Biochemist: The target is a DUF5655 domain-containing protein from an unclassified Nitrosopumilus.

Target sequence: MLAPSGRSYKDFRQQNPGSALLLDYIRELCMSLGDNVVEDVRMHRVVFCKSMTFRWFADIEPQQDHIIIKIQKSRKEQAQIFQVSAIKQVSELGDTFRDAYEQIH

Starting nanobody, numbered sequentially: EVQLQASGGGLVQAGGSLRLSCAASGSTENLLYMAWYRQSPGKERELVAKSFAVINKEADSVKGRFTISNDAAKNTVDLQMNSLKPEDTAVYYCNAALLMDDTDDYSKENVWGQGTQVTVSS

In silico complex, binder last:
Amino acid sequence: MLAPSGRSYKDFRQQNPGSALLLDYIRELCMSLGDNVVEDVRMHRVVFCKSMTFRWFADIEPQQDHIIIKIQKSRKEQAQIFQVSAIKQVSELGDTFRDAYEQIH
Amino acid sequence: EVQLQASGGGLVQAGGSLRLSCAASGSTENLLYMAWYRQSPGKERELVAKSFAVINKEADSVKGRFTISNDAAKNTVDLQMNSLKPEDTAVYYCNAALLMDDTDDYSKENVWGQGTQVTVSS
Repeated sequence: MLAPSGRSYKDFRQQNPGSALLLDYIRELCMSLGDNVVEDVRMHRVVFCKSMTFRWFADIEPQQDHIIIKIQKSRKEQAQIFQVSAIKQVSELGDTFRDAYEQIH
Repeated sequence: EVQLQASGGGLVQAGGSLRLSCAASGSTENLLYMAWYRQSPGKERELVAKSFAVINKEADSVKGRFTISNDAAKNTVDLQMNSLKPEDTAVYYCNAALLMDDTDDYSKENVWGQGTQVTVSS
């Protein structure tokens, strides 16, 4: 079954080949946070939500030579914004991803 | 070209504790996560615990008794097994997942350790 937007991660990944490994790592990290994580692949970004709420806790937008990651706990608070270009930079954000996943409602 | 070296198994009385350790060596730059699986005779290999960056998860059947932890600098993952029961008797396998970089889609390669016997006697 396709994602809610009808786009597949495979197609999105193929449109961003320079970011493929880093996107795969981020995706696995987000999906590992809980069984209720939902991936929503959009035209220029992928967002990760808790099921049933439609609010994203992570927004992933690849650029030419880096990825912009936005992480939020509430729609009323400003998202934290990070620029990453390597797996190690993403792994160091693990607590930030987990805290947002746990708190998003 | 990634090798896993596991240690720490053995025989222990019910209620006792063991600590398993696994280290990944070789070409680990695409290491995604590490995990522990176990297999009892006649059963399929089952996930026991997975460690991915700061995210540590134990299977429901061992939650509260087993704890996975990692040392990213050494590419090691440990499984602390407390309050062991005879039904925990199994061969325990270390697993590492590696991202594949020349693929059309998300893909990972699984690397397995040799397995270590854990036997829990009453």

Structural biologist: The structures and changes in binding discussed here are all computed predictions, not measurements.

Biochemist: The first design makes N30P, L99F and D105P in the binder. What do the original residues touch?

Structural biologist: N30 grazes target L21, L99 rests against target L21, D24 and Y25, and D105 meets target K10. The design comes out far behind in the prediction, with no reliable pose. The prolines may strain their loops, or phenylalanine may fit poorly.

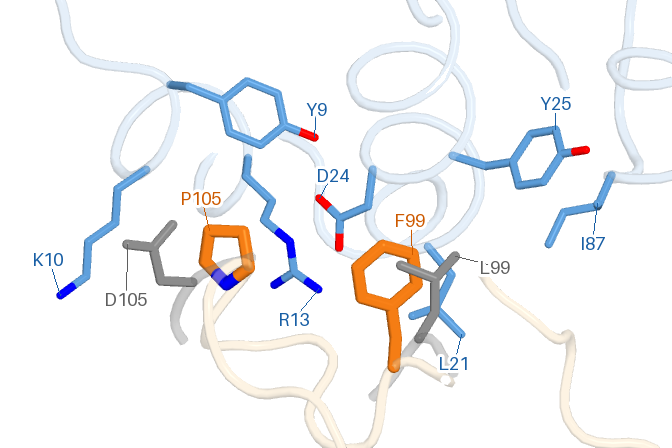
L99F and D105P near target K10, L21 and Y25, with old side chains gray, new ones orange and target residues blue. Throughout, dashed lines are the polar contacts of just the one model drawn; the discussion ignores those that don't recur across predictions.

Biochemist: What about L32Y, D104L and D105A?

Structural biologist: In CDR1, L32 lies against target Y25 and E28. In CDR3, D104 makes a backbone hydrogen bond with target Q14, and D105 touches target K10. This ranks far worse, and its placement is uncertain. Tyrosine may be too bulky, and losing acids near a basic patch could also hurt.

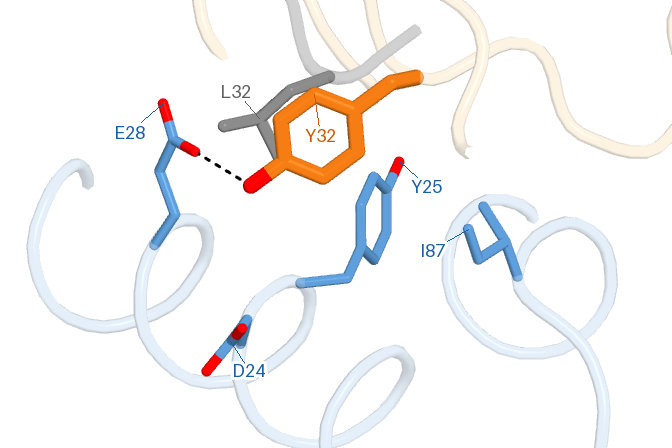
L32Y beside target Y25 and E28.

Biochemist: And L31N, F52Y and D104E?

Structural biologist: L31 brushes target Y25, D104 bonds to target Q14, and F52, in CDR2, covers target Y25, E28, L29 and S32. The calculation strongly disfavors the design and settles on no pose. Tyrosine's hydroxyl might be hard to accommodate, though no replacement is isolated.

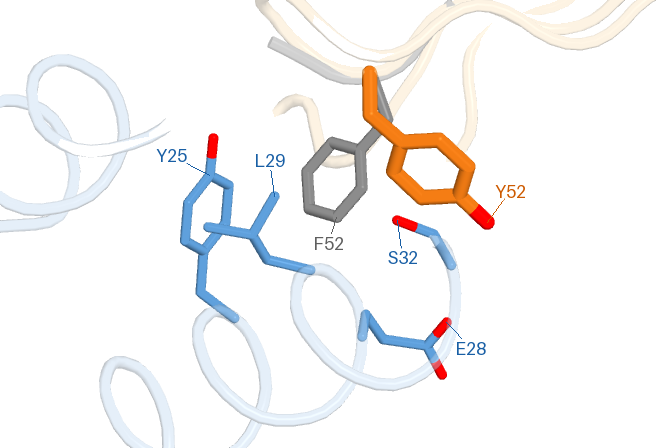
F52Y against target Y25, E28, L29 and S32.

Biochemist: Next come F52M, L99M and Y106Q.

Structural biologist: F52 and L99 sit along the target helix carrying Y25, while Y106 touches target D24 and hydrogen-bonds to target E28. The modelled interface deteriorates. M52 loses target S32, M99 adds target I87, and Q106 trades target E28 for Y9 and R27. Flexible side chains may pay more to be held still.

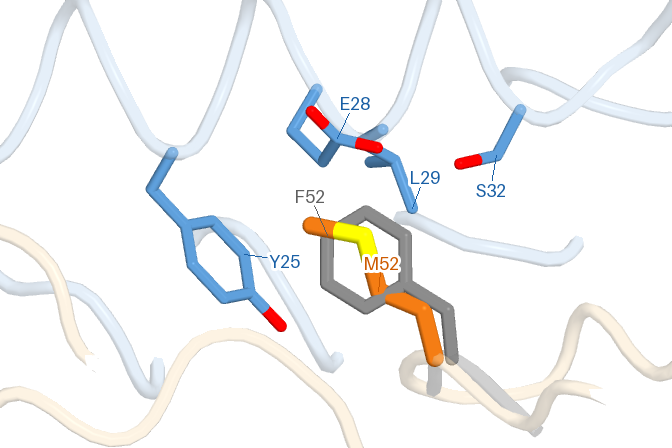
F52M near target Y25, E28, L29 and S32.

Biochemist: How do L32F, V54I and D105R fare?

Structural biologist: L32 contacts target Y25 and E28, and D105 target K10. V54 nestles against target G94 and D95, with a backbone hydrogen bond to target R98. The design ranks far worse, without a trustworthy pose. The larger hydrophobes may crowd the helices, and arginine could repel target K10.

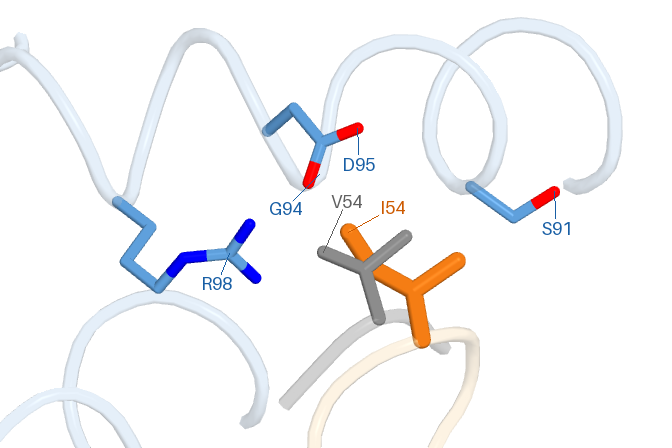
V54I beside target G94, D95 and R98.

Biochemist: Consider N30I, I55W, T103D and D104H.

Structural biologist: N30 skims target L21, I55 lies on target L29, S32 and L33, and T103 and D104 hydrogen-bond to target R13 and Q14, respectively. Predicted binding falls far behind, and no convincing complex emerges. Tryptophan may overfill the space isoleucine occupies.

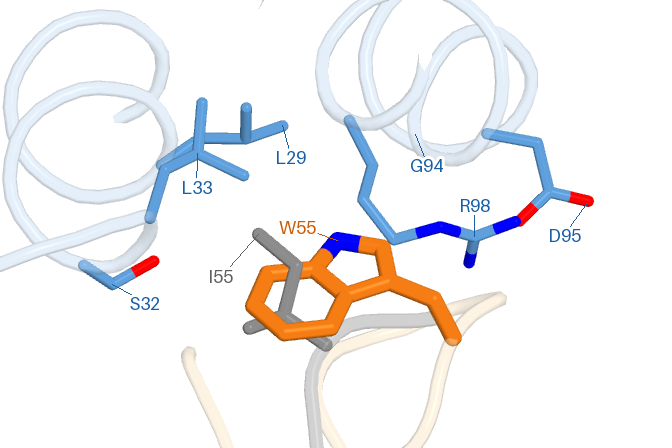
I55W among target L29, S32, L33 and R98.

Biochemist: What happens with F52V, D104E and Y106I?

Structural biologist: F52 spans target Y25 to S32, D104 bonds to target Q14, and Y106 contacts target D24 and E28. This ranks better and becomes the parent. V52 retains target E28, L29 and S32, E104 keeps the backbone bond, and I106 meets target Y9 and D24. Binder I55 shifts from target L29 to R98. Compact hydrophobes may seat more easily, and the aromatic rings at 52 and 106 appear dispensable.

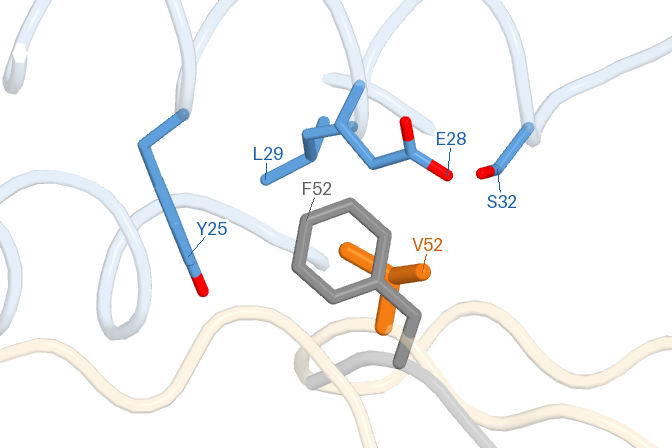
F52V facing target Y25, E28, L29 and S32.

Biochemist: From that parent, what about N30Q, L32Q, L99N and D101K?

Structural biologist: N30 and D101 lightly touch target L21, while L32 and L99 both lean on target Y25. The calculation heavily disfavors this design, leaving its pose unresolved. Replacing both leucines with amides probably removes useful hydrophobic cover.

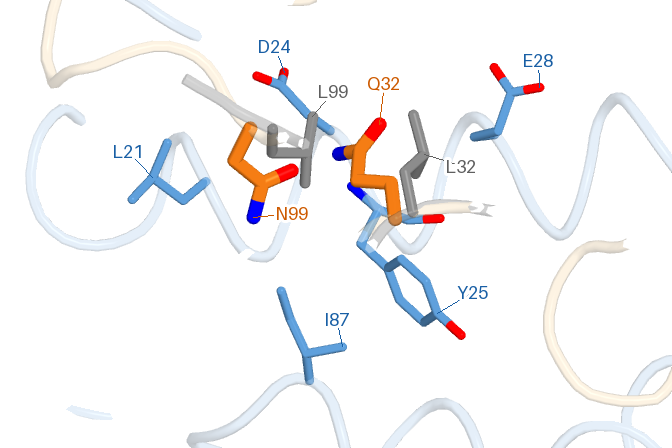
L99N and L32Q around target L21, D24, Y25 and E28.

Biochemist: And L31W, K50G, V54Y and D105S?

Structural biologist: L31 grazes target Y25 and I87, K50 forms a salt bridge with target E28, V54 sits on target G94 and D95, and D105 meets target K10. It comes out far behind in the prediction, with no dependable pose. Glycine cannot supply the salt bridge, and tyrosine may be too large at 54.

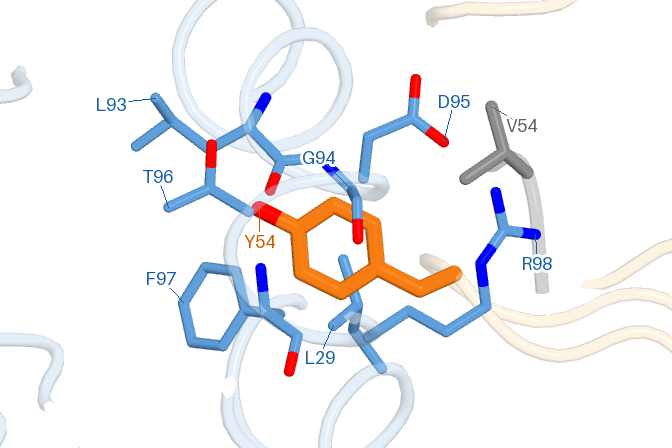
V54Y, laid onto the parent's pose, near target G94, D95 and R98.

Biochemist: Take E29D, K50R, D102R and T103A.

Structural biologist: E29 brushes target I87, and K50 pairs with target E28. D102 has a backbone bond to target R13, which T103 only skims in this parent. The design ranks worse. R102 and A103 make backbone bonds to target R13, but R50 has no stable partner, and binder K108 takes over target E28. Charge alone may not suffice at 50.

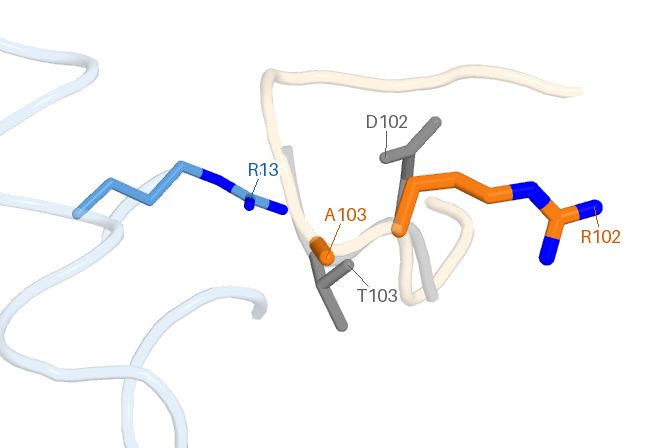
T103A and D102R beside target R13.

Biochemist: What of M100I, D101P, D105E and I106P?

Structural biologist: M100 and D101 graze target L21, D105 touches target K10, and I106 rests on target Y9 and D24. The modelled interface improves, making this the parent. P101 settles onto target L21, which I100 still only brushes. E105 forms a salt bridge with target K10, P106 adds target R13, and binder E104 gains a backbone bond to that arginine. Plausibly the prolines stiffen CDR3 while glutamate reaches farther, though their contributions cannot be separated.

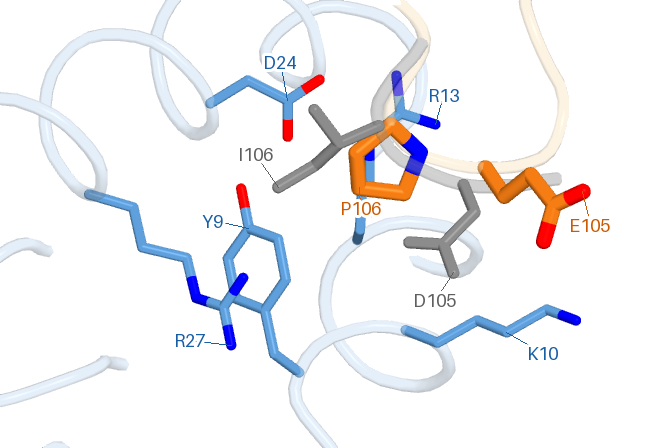
I106P and D105E near target Y9, K10, R13 and D24.

Biochemist: On that background, how do N30A, E104R and P106R do?

Structural biologist: N30 skims target L21 and I87, E104 bonds to target R13, and P106 lies against target Y9, R13 and D24. This ranks far worse. R106 gains a salt bridge with target D24 but puts positive charge beside target R13, which loses its bonds to binder positions 103 and 104. Repulsion likely outweighs the new pairing.

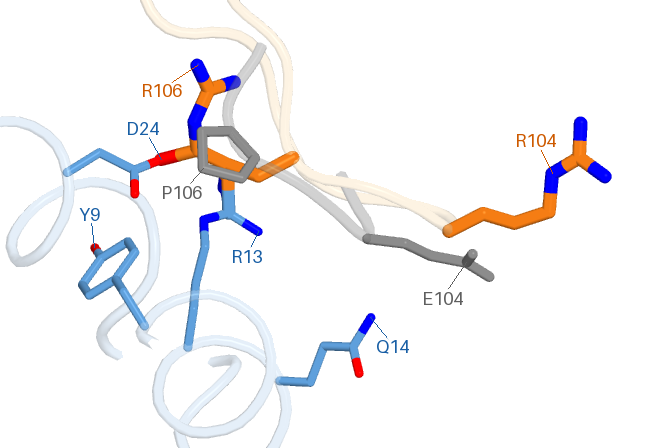
P106R and E104R around target R13, Q14 and D24.

Biochemist: And E29P, A53R and E104W?

Structural biologist: E29 grazes target I87, A53 touches target S91, and E104 has its backbone bond to target R13. The modelled interface deteriorates sharply. W104 bonds to target Q14 instead. R53 keeps target S91, but binder V52 loses target E28 and S32, so the long arginine may be unseating CDR2.

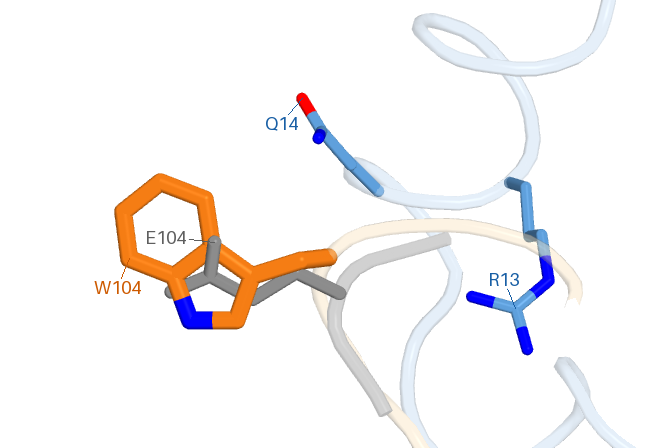
E104W beside target R13 and Q14.

Biochemist: Suppose the replacements are L32T, A53T, I100V and E104D.

Structural biologist: L32 contacts target Y25 and E28, A53 target S91, I100 marginally target L21, and E104 target R13. The design comes out behind in the prediction. Those contacts all persist, and T53 even adds target L29 and a hydrogen bond to the target S91 backbone. Binder V52 loses target E28, but the contacts offer no clear explanation.

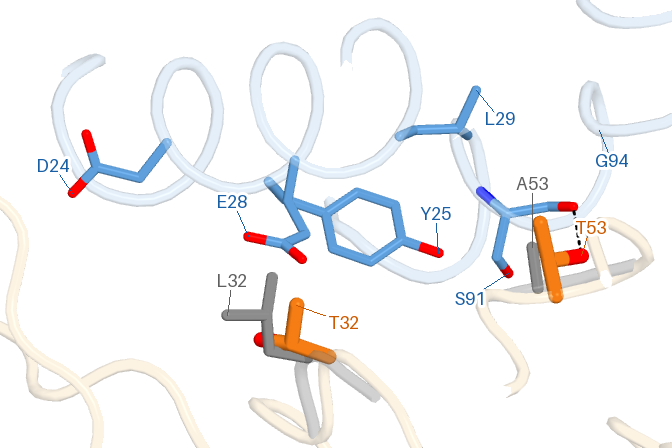
A53T and L32T near target Y25, E28, L29 and S91.

Biochemist: What about E29R, L99M, T103Y and P106Y?

Structural biologist: E29 brushes target I87, L99 covers target L21, D24 and Y25, and T103 and P106 both engage target R13. The calculation strongly disfavors it. Y106 hydrogen-bonds to target E28, but M99 leaves target D24 and Y25, and positions 103 and 104 lose their bonds to target R13. The larger residues probably displace CDR3.

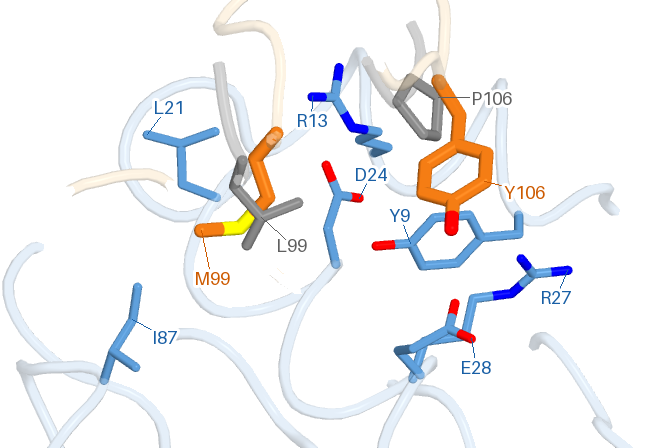
L99M and P106Y among target R13, L21, D24 and E28.

Biochemist: How about N30R, Y33R and K57R?

Structural biologist: N30 grazes target L21 and I87, Y33 rests on target E28, and K57 forms a salt bridge with target D35. It ranks far worse. R57 preserves its bridge and R30 lies against target L21. Binder R33 and K108 now pair with target E28 while binder K50 loses it, suggesting competition among positive charges.

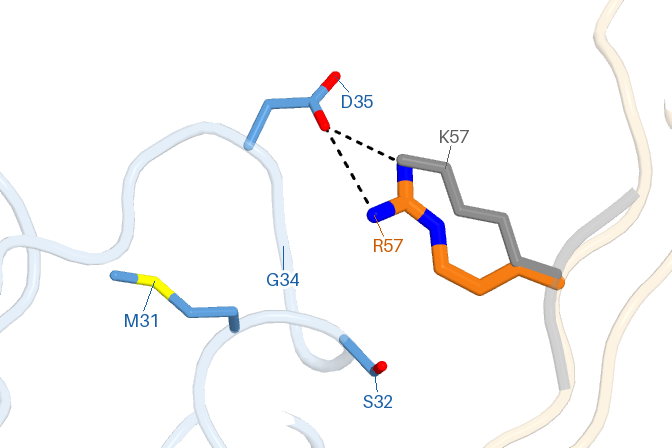
K57R near target S32 and D35.

Biochemist: And E29F, L32N and T103R?

Structural biologist: E29 skims target I87, L32 sits against target Y25 and E28, and T103 hydrogen-bonds to target R13. Predicted binding drops far behind the parent's. F29 and R103 find no lasting contact, and N32 merely brushes target Y25. Lost packing and hydrogen bonds probably both matter.

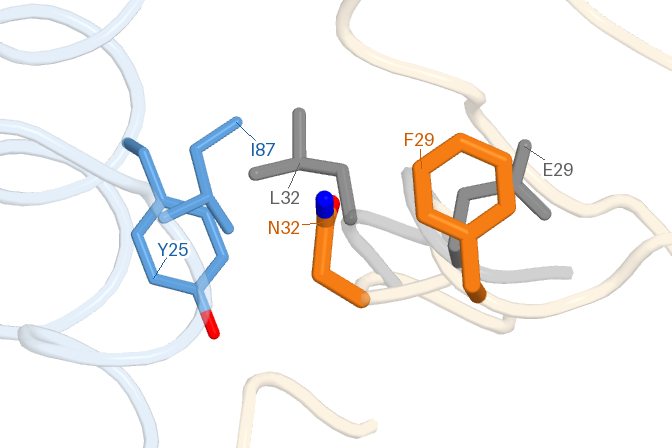
L32N and E29F near target Y25 and I87, with the parent laid onto the new pose.

Biochemist: What do V52M, A53Q, I100M and E104Y do?

Structural biologist: V52 touches target E28, L29 and S32, A53 target S91, I100 faintly target L21, and E104 target R13. The design is disfavored by the calculation. Q53 adds a hydrogen bond to target Y25, and Y104 bonds to target Q14. However, M52 leaves target S32, and binder Y33 and K50 lose target E28. The additions apparently fail to offset that disruption.

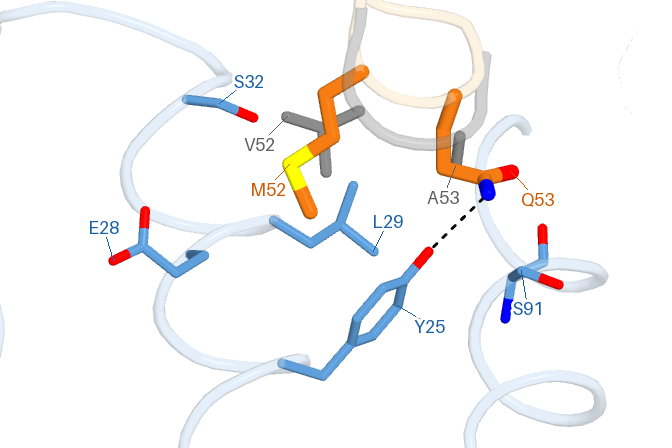
V52M and A53Q near target Y25, E28, L29 and S91.

Biochemist: Then V54L, I55Q, I100Y and T103Q?

Structural biologist: V54 lies on target G94 and D95, and I55 on target S32, L33 and R98. I100 grazes target L21, and T103 bonds to target R13. This ranks far worse, with no credible pose. Every design enlarging V54 loses its pose, hinting at tight space, though other replacements always accompany it.

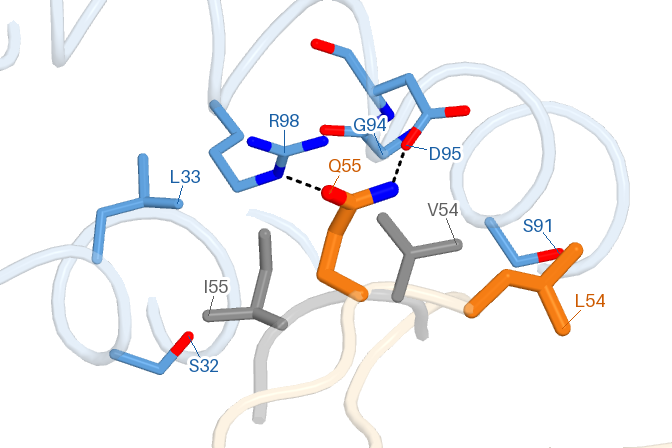
I55Q and V54L among target S32, L33, G94 and R98.

Biochemist: Which design is best overall?

Structural biologist: The one carrying F52V, M100I, D101P, D104E, D105E and Y106P. It ranks better than the start and has a confidently predicted interface.

Its sequence is: EVQLQASGGGLVQAGGSLRLSCAASGSTENLLYMAWYRQSPGKERELVAKSVAVINKEADSVKGRFTISNDAAKNTVDLQMNSLKPEDTAVYYCNAALLIPDTEEPSKENVWGQGTQVTVSS

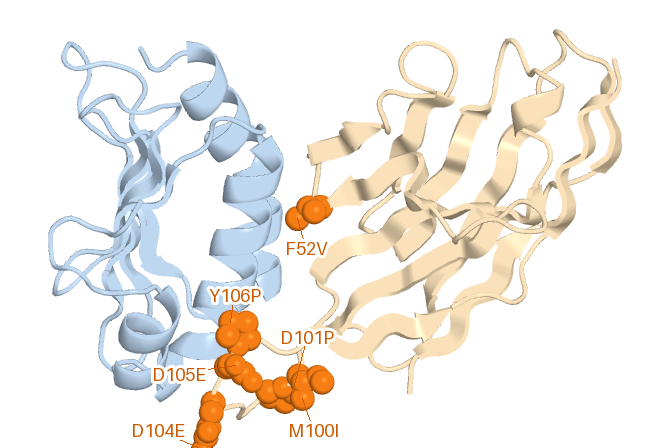
The whole final complex, with the target pale blue, the binder pale orange and side chains differing from the start as orange spheres.

Biochemist: So what does this target want from a binder?

Structural biologist: The predictions favor compact hydrophobes against its helices: binder L32 and L99 on target Y25, V52 on target L29 and S32, I55 on target L33, small A53 and V54 by target S91 and G94, and P101 on target L21. They favor binder K50 and Y33 at target E28, and K57 opposite target D35. At target K10 and R13, they favor an acidic, probably stiff CDR3, with T103 and the E104 backbone hydrogen-bonding, E105 forming a salt bridge and P106 packing.

Because replacements come in groups, each preference is an inference. The patterns to avoid are extra bulk at binder positions 52 to 55, polar substitutes for the two leucines, positive charge near target K10 and R13, and new contacts that cost binder K50 its hold on target E28.